The starting design was an 89-residue minibinder that laid its second and third helices against the glycine cleavage system H protein from Sedimenticola.

Target sequence: MQLPDDRRYSPEHVWALVENNELVVGITDHAQSALGSVVSLDLPAKGQNICTSDICGTIESMKTASDLIAPLNARVVDINDSVEMDPEMINEDPYGEGWLLRLTEFDMEEYHKLLDAGSYQELIE

Starting binder sequence: SDNAEIVFEVGGRELMRIRANASEDEIARAYERFYELVRARGGSFEEWVRLRMAGMREILKRYPELSREQAKRIYRAFKRMFRALRAAQ

Predicted complex (target, then binder):
Amino acid sequence: MQLPDDRRYSPEHVWALVENNELVVGITDHAQSALGSVVSLDLPAKGQNICTSDICGTIESMKTASDLIAPLNARVVDINDSVEMDPEMINEDPYGEGWLLRLTEFDMEEYHKLLDAGSYQELIE
Amino acid sequence: SDNAEIVFEVGGRELMRIRANASEDEIARAYERFYELVRARGGSFEEWVRLRMAGMREILKRYPELSREQAKRIYRAFKRMFRALRAAQ
Repeated sequence: MQLPDDRRYSPEHVWALVENNELVVGITDHAQSALGSVVSLDLPAKGQNICTSDICGTIESMKTASDLIAPLNARVVDINDSVEMDPEMINEDPYGEGWLLRLTEFDMEEYHKLLDAGSYQELIE
Repeated sequence: SDNAEIVFEVGGRELMRIRANASEDEIARAYERFYELVRARGGSFEEWVRLRMAGMREILKRYPELSREQAKRIYRAFKRMFRALRAAQ
């Protein structure tokens, strides 16, 4: 699957897209492929503060679990309820309907330090 | 929303059902009982997971007005049983 150019990526396989002064976050196609069919997840609570590099959630498949690592300091303003009810959406559309969190109160300078698509591509090759 | 139901099927045959507004504990026990029924018919843990995922898409389709609270309760009930049963494999 081709990496979208409109967003930034963390080394921990989290994508982040700026939309209307919020940050939309999910896991990459690379990460969902490595996990396989997602069965359950634990997401942070609406209103919770998260810190860069901290574990802020868990994504589980049949065989394994992966930590969701916060890409930036931010506050959670929304959770994707559809994904909680239908976790395979993460596998089917990781960059679209498979989004996980909406965040606010993040620093744009820190956002621009995240990897662009080209740099992330080099990392996962 | 008060009329939404979780229907548990194998091969198109309904084996049990429970109201979606039941407590989290009651829904979790229903998932456990359904696992027992799946195993009794020669099914696997993996089949039980697949059946749950398909069944949830049917609930969301049939009851698009399902409240956020009800949906989260169903999800937490399944998650609890999935983790317990996976650990028992």

Helix 2 covered a nonpolar stretch of the target that included Val39, Met62, Met85 and Pro87, and reached the acidic Asp86 and Glu92. Helix 3 shared Val39 and Met85 and formed salt bridges to the target's Asp42, Glu60 and Asp81. All structures and outcomes here came from computational prediction, with nothing measured experimentally. Each mutant was compared with the parent sequence, the best design up to that point. Mutations always refer to the binder.

The first mutant combined Val49Gly and Arg57Met in helix 2. Val49 had rested on the target's Val39 and Met62, while Arg57 had formed salt bridges with Asp86 and Glu92. Computed binding went down sharply, and no reliable pose emerged. Losing nonpolar bulk and a complementary charge could each have contributed.

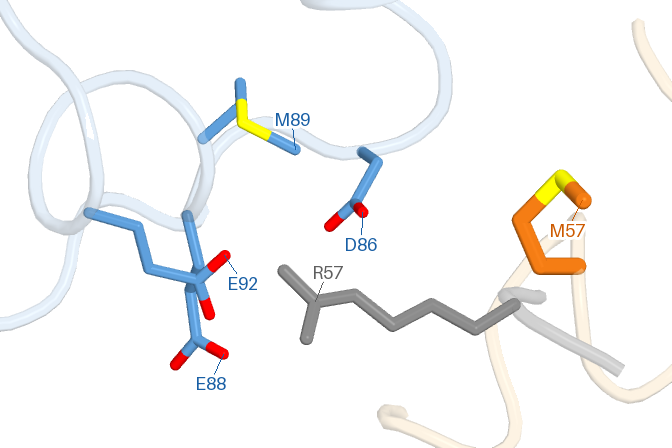
Arg57Met near target Asp86, Glu88 and Glu92, with the old side chain gray, the new one orange and target residues blue. In every panel, a dashed line is a polar contact in that particular model; some don't hold up in repeat predictions, and the text doesn't count them.

Arg68Lys and Lys79Leu altered helix 3. Arg68 had paired with the target's Asp81, close to the like-charged Lys46. Lys79 had touched Ser40, hydrogen-bonded to the Leu41 backbone and paired with Asp42. The mutant scored far below the parent and could not be placed with confidence. Leucine can make neither polar bond, so it was the likelier cause.

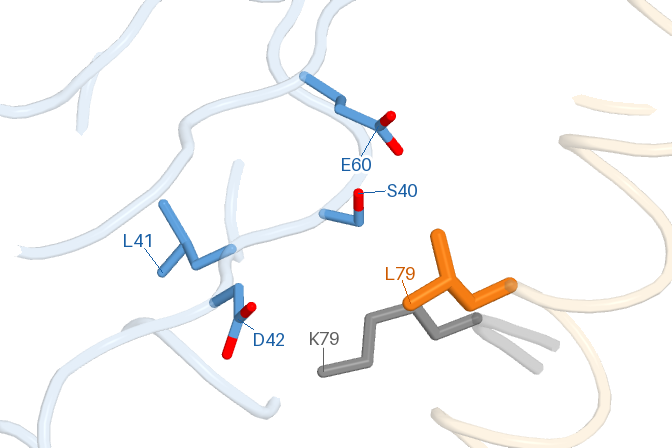
Lys79Leu beside target Ser40, Leu41 and Asp42.

Glu46Arg reversed the charge of a residue lying on the target's Met62, and Arg68Asn replaced the partner of Asp81. Together they were predicted to weaken binding greatly. The pose was uncertain, although neutral asparagine could not have preserved the salt bridge.

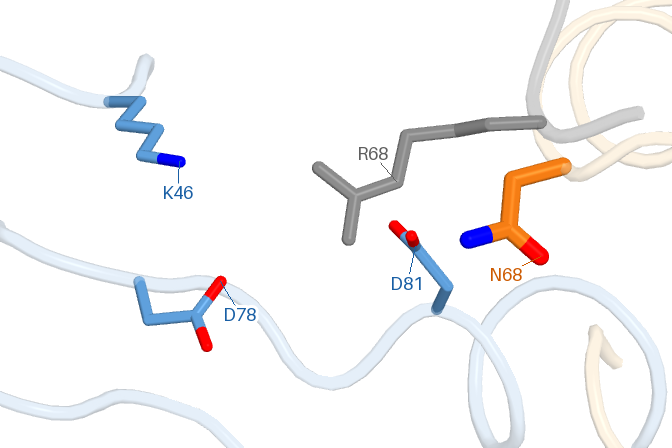
Arg68Asn, overlaid on the parent's pose, near target Lys46, Asp78 and Asp81.

Met53Phe changed a contact with the target's Pro87 and Glu88, while Lys72Ile changed a residue that only grazed Asp81, Glu84 and Met85. This pair fell far below the parent, without a dependable pose. A rigid ring may have fitted poorly, or isoleucine may have suited its acidic neighbors less than lysine.

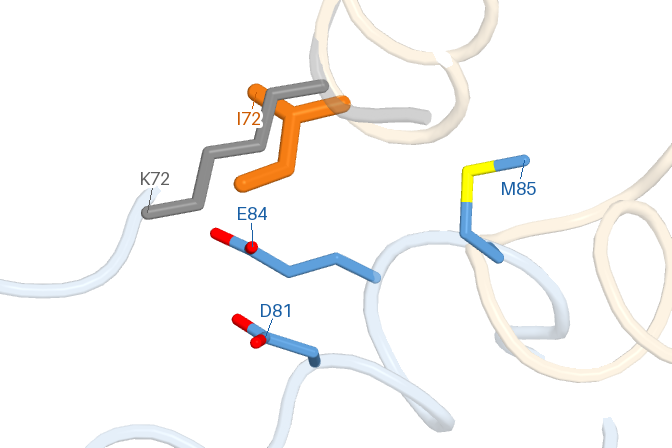
Lys72Ile, overlaid on the parent's pose, near target Asp81, Glu84 and Met85.

Glu46Met and Val49Leu both involved residues touching the target's Met62, with Val49 also reaching Val39. Predicted binding dropped steeply, and the binder's placement was unresolved. Adding nonpolar bulk to a nonpolar patch was apparently not enough, perhaps because space there was limited.

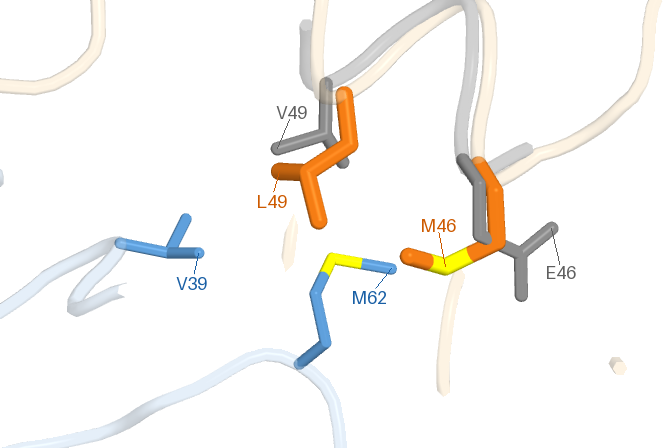
Val49Leu and Glu46Met, overlaid on the parent's pose, with target Val39 and Met62.

Val49Ser and Phe82Val replaced two side chains that met the target's Val39 from different helices. The mutant scored much lower and lacked a trustworthy pose. Both replacements were smaller, and serine polar, so Val39 may have lost its nonpolar cover.

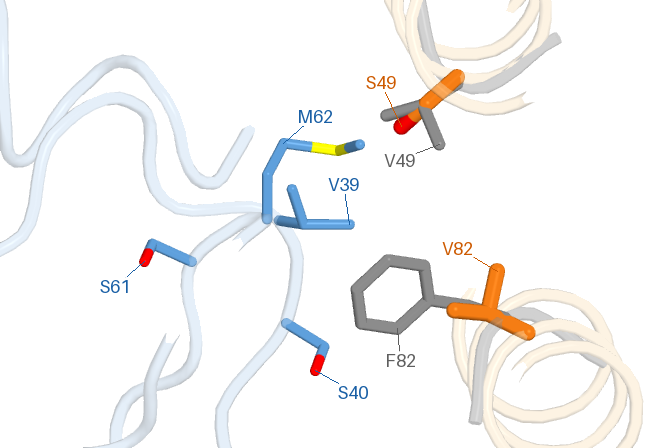
Phe82Val and Val49Ser, overlaid on the parent's pose, near target Val39 and Met62.

Leu60Phe enlarged a contact with the target's Met85, and Lys79Glu reversed the charge facing Asp42. Computed binding went down, again with no reliable pose. Repulsion between glutamate and Asp42 was plausible, though the phenylalanine's effect could not be separated from it.

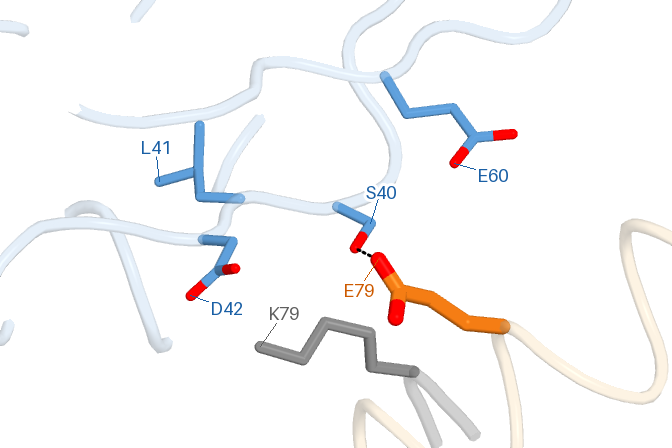
Lys79Glu beside target Ser40, Leu41 and Asp42.

Met53Leu, at the contact with the target's Pro87 and Glu88, was paired with Arg68Lys, opposite Asp81 and Lys46. This mutant scored above the parent and replaced it. Leu53 now lay against Val39 and Glu88, while Lys68 kept the Asp81 salt bridge without the close approach to Lys46. Binder Arg50 also reached Met62, and Met56 left Met85. Better packing or reduced repulsion could explain the gain.

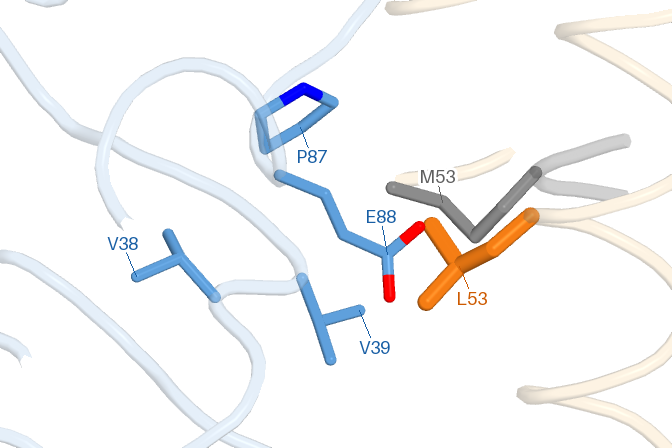
Met53Leu among target Val39, Pro87 and Glu88.

Lys68Arg restored the original partner of the target's Asp81, while Tyr75Gly removed a side chain that touched Glu84 and hydrogen-bonded to the Leu41 backbone. The pair was predicted to weaken binding. Arg68 bridged both Asp78 and Asp81 but again approached Lys46, and Gly75 made no lasting contact. The lost tyrosine contacts, and glycine's tendency to loosen helices, probably outweighed the extra salt bridge.

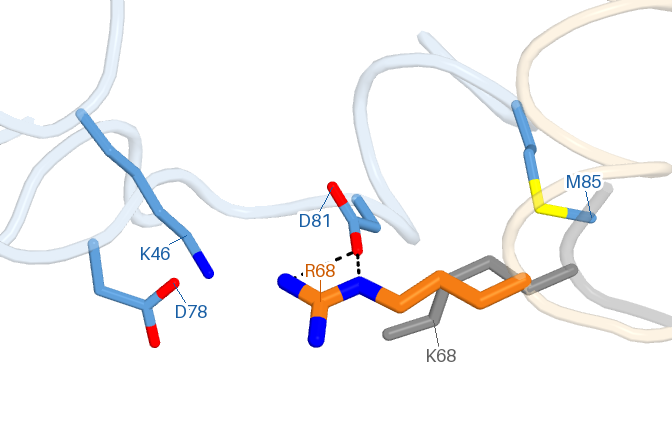
Lys68Arg near target Lys46, Asp78 and Asp81.

Lys72Glu and Arg86Phe replaced residues that, in this parent, formed salt bridges with the target's Asp81 and Glu60, respectively. Computed binding fell a long way. Glu72 touched Met85 and Phe86 touched Thr64, while binder Lys68 also lost Asp81. New contacts elsewhere, including a salt bridge from binder Arg52 to Glu88, apparently could not offset the loss of positive charge against an acidic surface.

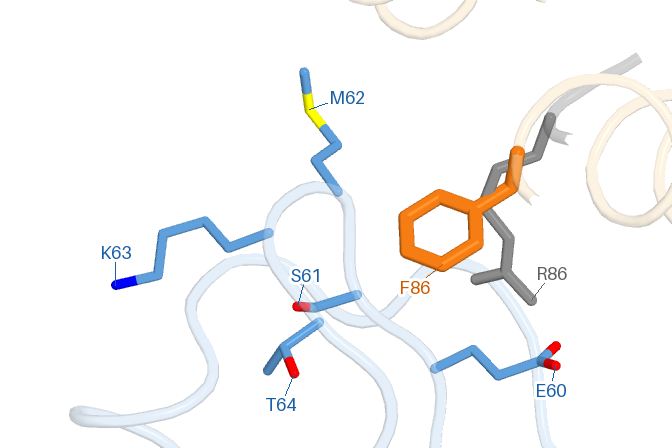
Arg86Phe near target Glu60, Met62 and Thr64.

Glu46Met, at the target's Met62, returned alongside Arg86Lys, opposite Glu60. The mutant scored far below the parent, and its pose was uncertain. Since the charge at position 86 was retained, either arginine's reach and hydrogen bonding mattered or methionine was poorly tolerated at position 46.

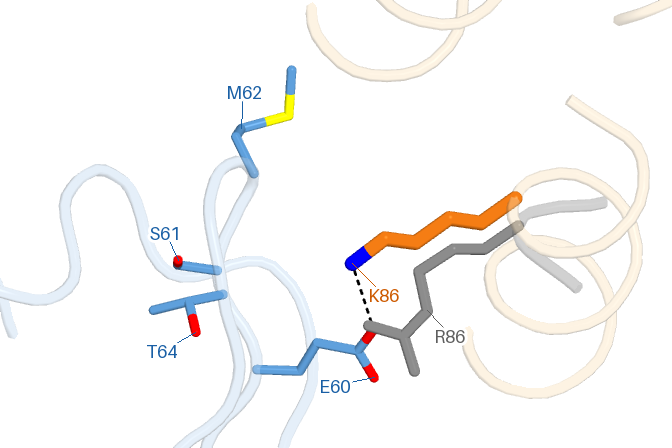
Arg86Lys near target Glu60, Ser61 and Met62.

Arg52Ser shortened a residue that by then only brushed the target's Met85, and Lys72Arg altered a partner of Asp81. The combination was predicted to strengthen binding and became the parent sequence. Neither new residue held a steady contact. Instead, binder Phe45, Leu53 and Met56 gained contacts with Met62, Pro87 and Met85, respectively, while the Arg50 contact with Met62 and the Leu53 contact with Glu88 lapsed. The benefit may have come indirectly, through repacking.

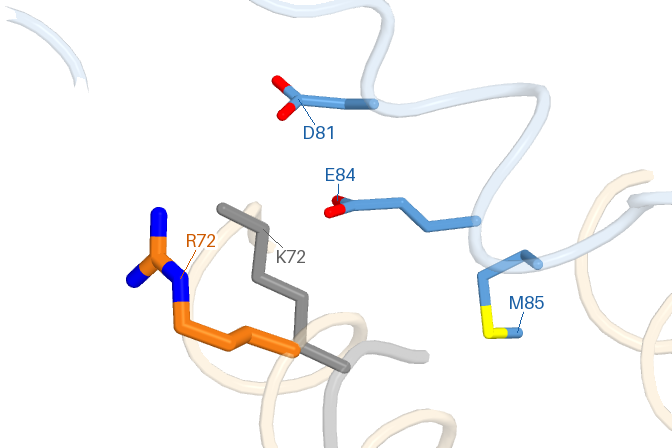
Lys72Arg near target Asp81, Glu84 and Met85.

Ile59Tyr and Ala71Met enlarged two residues that rested against the target's Met85. Predicted binding was much weaker. Tyr59 scarcely reached Met85, although Met71 touched both it and Asp81, and binder Arg72 paired with Asp81. The space around Met85 may have been too tight for the added bulk.

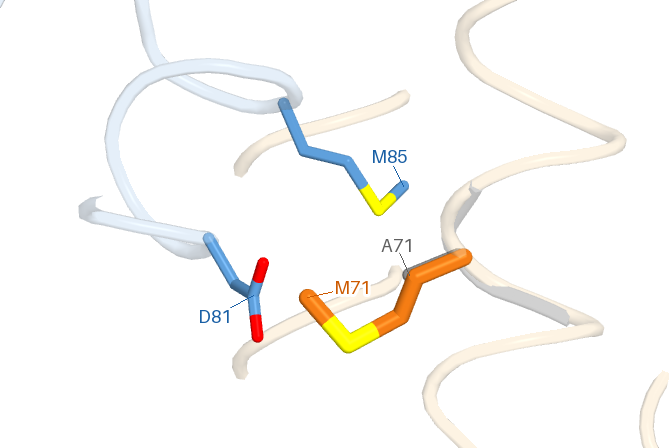
Ala71Met beside target Asp81 and Met85.

Met56Asp and Leu60Ile changed two more neighbors of the target's Met85. The mutant scored well below the parent, a large loss. Both new residues still touched Met85, but binder Ile59 no longer did. Placing a carboxylate against methionine, near the target's Asp86, was probably costly.

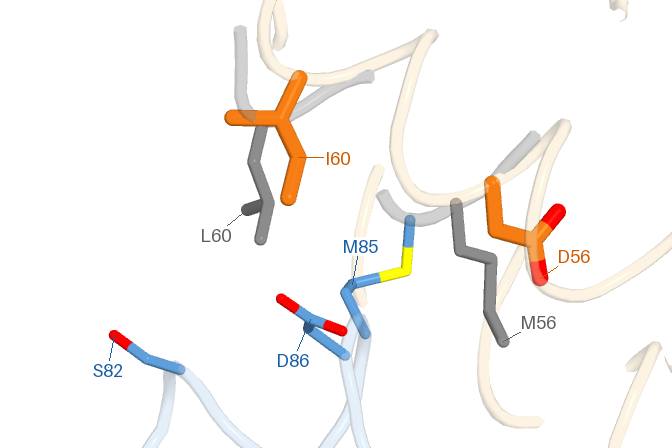
Leu60Ile and Met56Asp near target Ser82, Met85 and Asp86.

Leu66Val altered a loop residue that grazed the target's Met85, while Lys79Ala truncated the partner of Ser40, Leu41 and Asp42. Computed binding went down steeply. Val66 had no stable contact, and Ala79 only brushed Ser40. Binder Arg83 also lost Asp42, Arg57 lost Glu92 and Leu53 lost Val39, suggesting that Lys79 helped hold the wider interface in place.

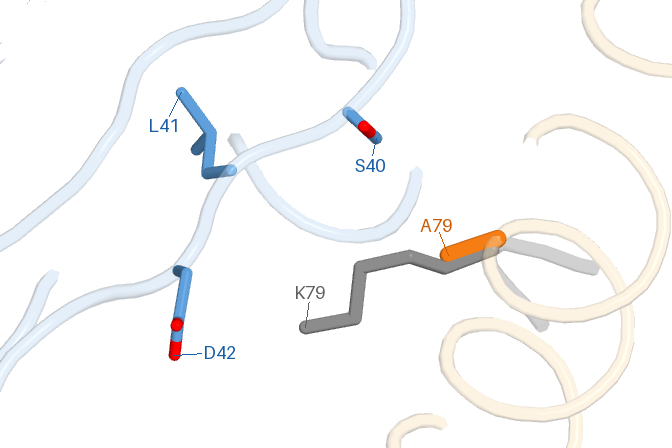
Lys79Ala beside target Ser40, Leu41 and Asp42.

Ala30Val lay in helix 1, without steady target contact, and Arg57Lys changed the partner of the target's Asp86 and Glu92. The mutant scored about level with the parent, which was retained. Val30 stayed out of the interface, while Lys57 still touched Asp86 but formed its salt bridge with Glu88. This acidic cluster seemed to accept either basic residue.

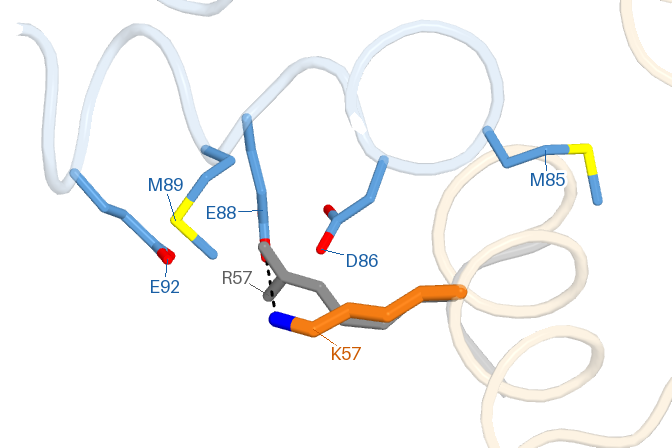
Arg57Lys among target Asp86, Glu88 and Glu92.

Ala71Phe and Ile74Asp replaced two helix 3 contacts with the target's Met85. They were predicted to weaken binding severely. Phe71 still touched Met85, but Asp74 did not, and binder Met56 and Ile59 lost it too. Crowding and a new charge probably disrupted this nonpolar cluster.

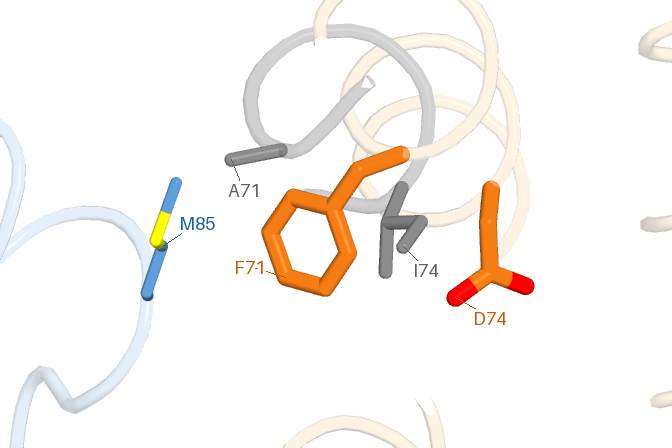
Ala71Phe and Ile74Asp around target Met85.

Leu60Arg and Phe78His replaced contacts with the target's Met85 and Val39, respectively. Computed binding went up, and both mutations were kept. Arg60 held no steady contact and His78 only skimmed Val39, while binder Leu53 regained Glu88. These contacts did not explain the gain, although added positive charge may have suited the acidic target.

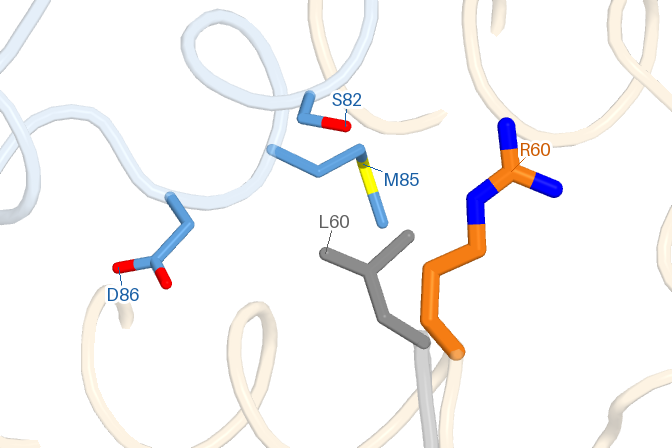
Leu60Arg near target Ser82, Met85 and Asp86.

That mutant was the best design overall. It carried Arg52Ser, Met53Leu, Leu60Arg, Arg68Lys, Lys72Arg and Phe78His, scored far above the starting design and had a confidently predicted interface.

Final binder sequence: SDNAEIVFEVGGRELMRIRANASEDEIARAYERFYELVRARGGSFEEWVRLSLAGMREIRKRYPELSKEQARRIYRAHKRMFRALRAAQ

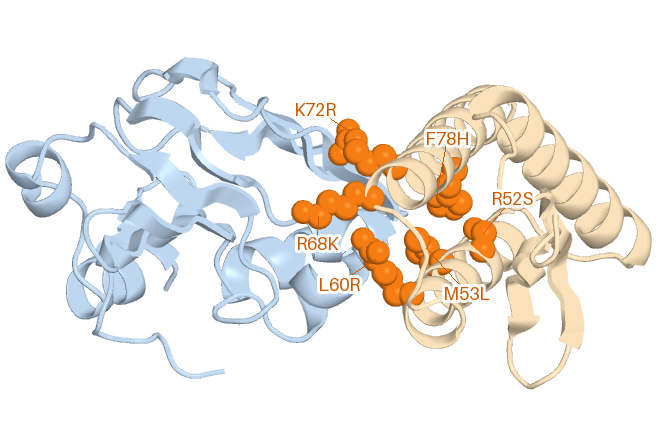
The final complex, with the target pale blue, the binder pale orange and side chains that differ from the start as orange spheres.

The predictions favored a closely fitted nonpolar center bordered by basic residues, though pairing the mutations left individual contributions uncertain. Binder Met56, Ile59, Ala71 and Ile74 enclosed the target's Met85, while Val49, Leu53 and Phe82 covered Val39, and Glu46 and Val49 met Met62. Around them, binder Arg57 paired with Asp86 and Glu92, Lys68 with Asp81, Arg72 with Glu84, Lys79 with Asp42, Arg83 with Asp42 and Glu60, and Arg86 with Glu60. Tyr75 and Lys79 also hydrogen-bonded to the target's Leu41 backbone. Position 57 accepted lysine, and positions 52, 60 and 78 tolerated polar replacements. The predictions disfavored mutants that enlarged Ala71, put an acid at 56 or 74, removed the positive charge at 57, 68 or 72, or replaced Glu46, Val49, Tyr75, Lys79 or Arg86.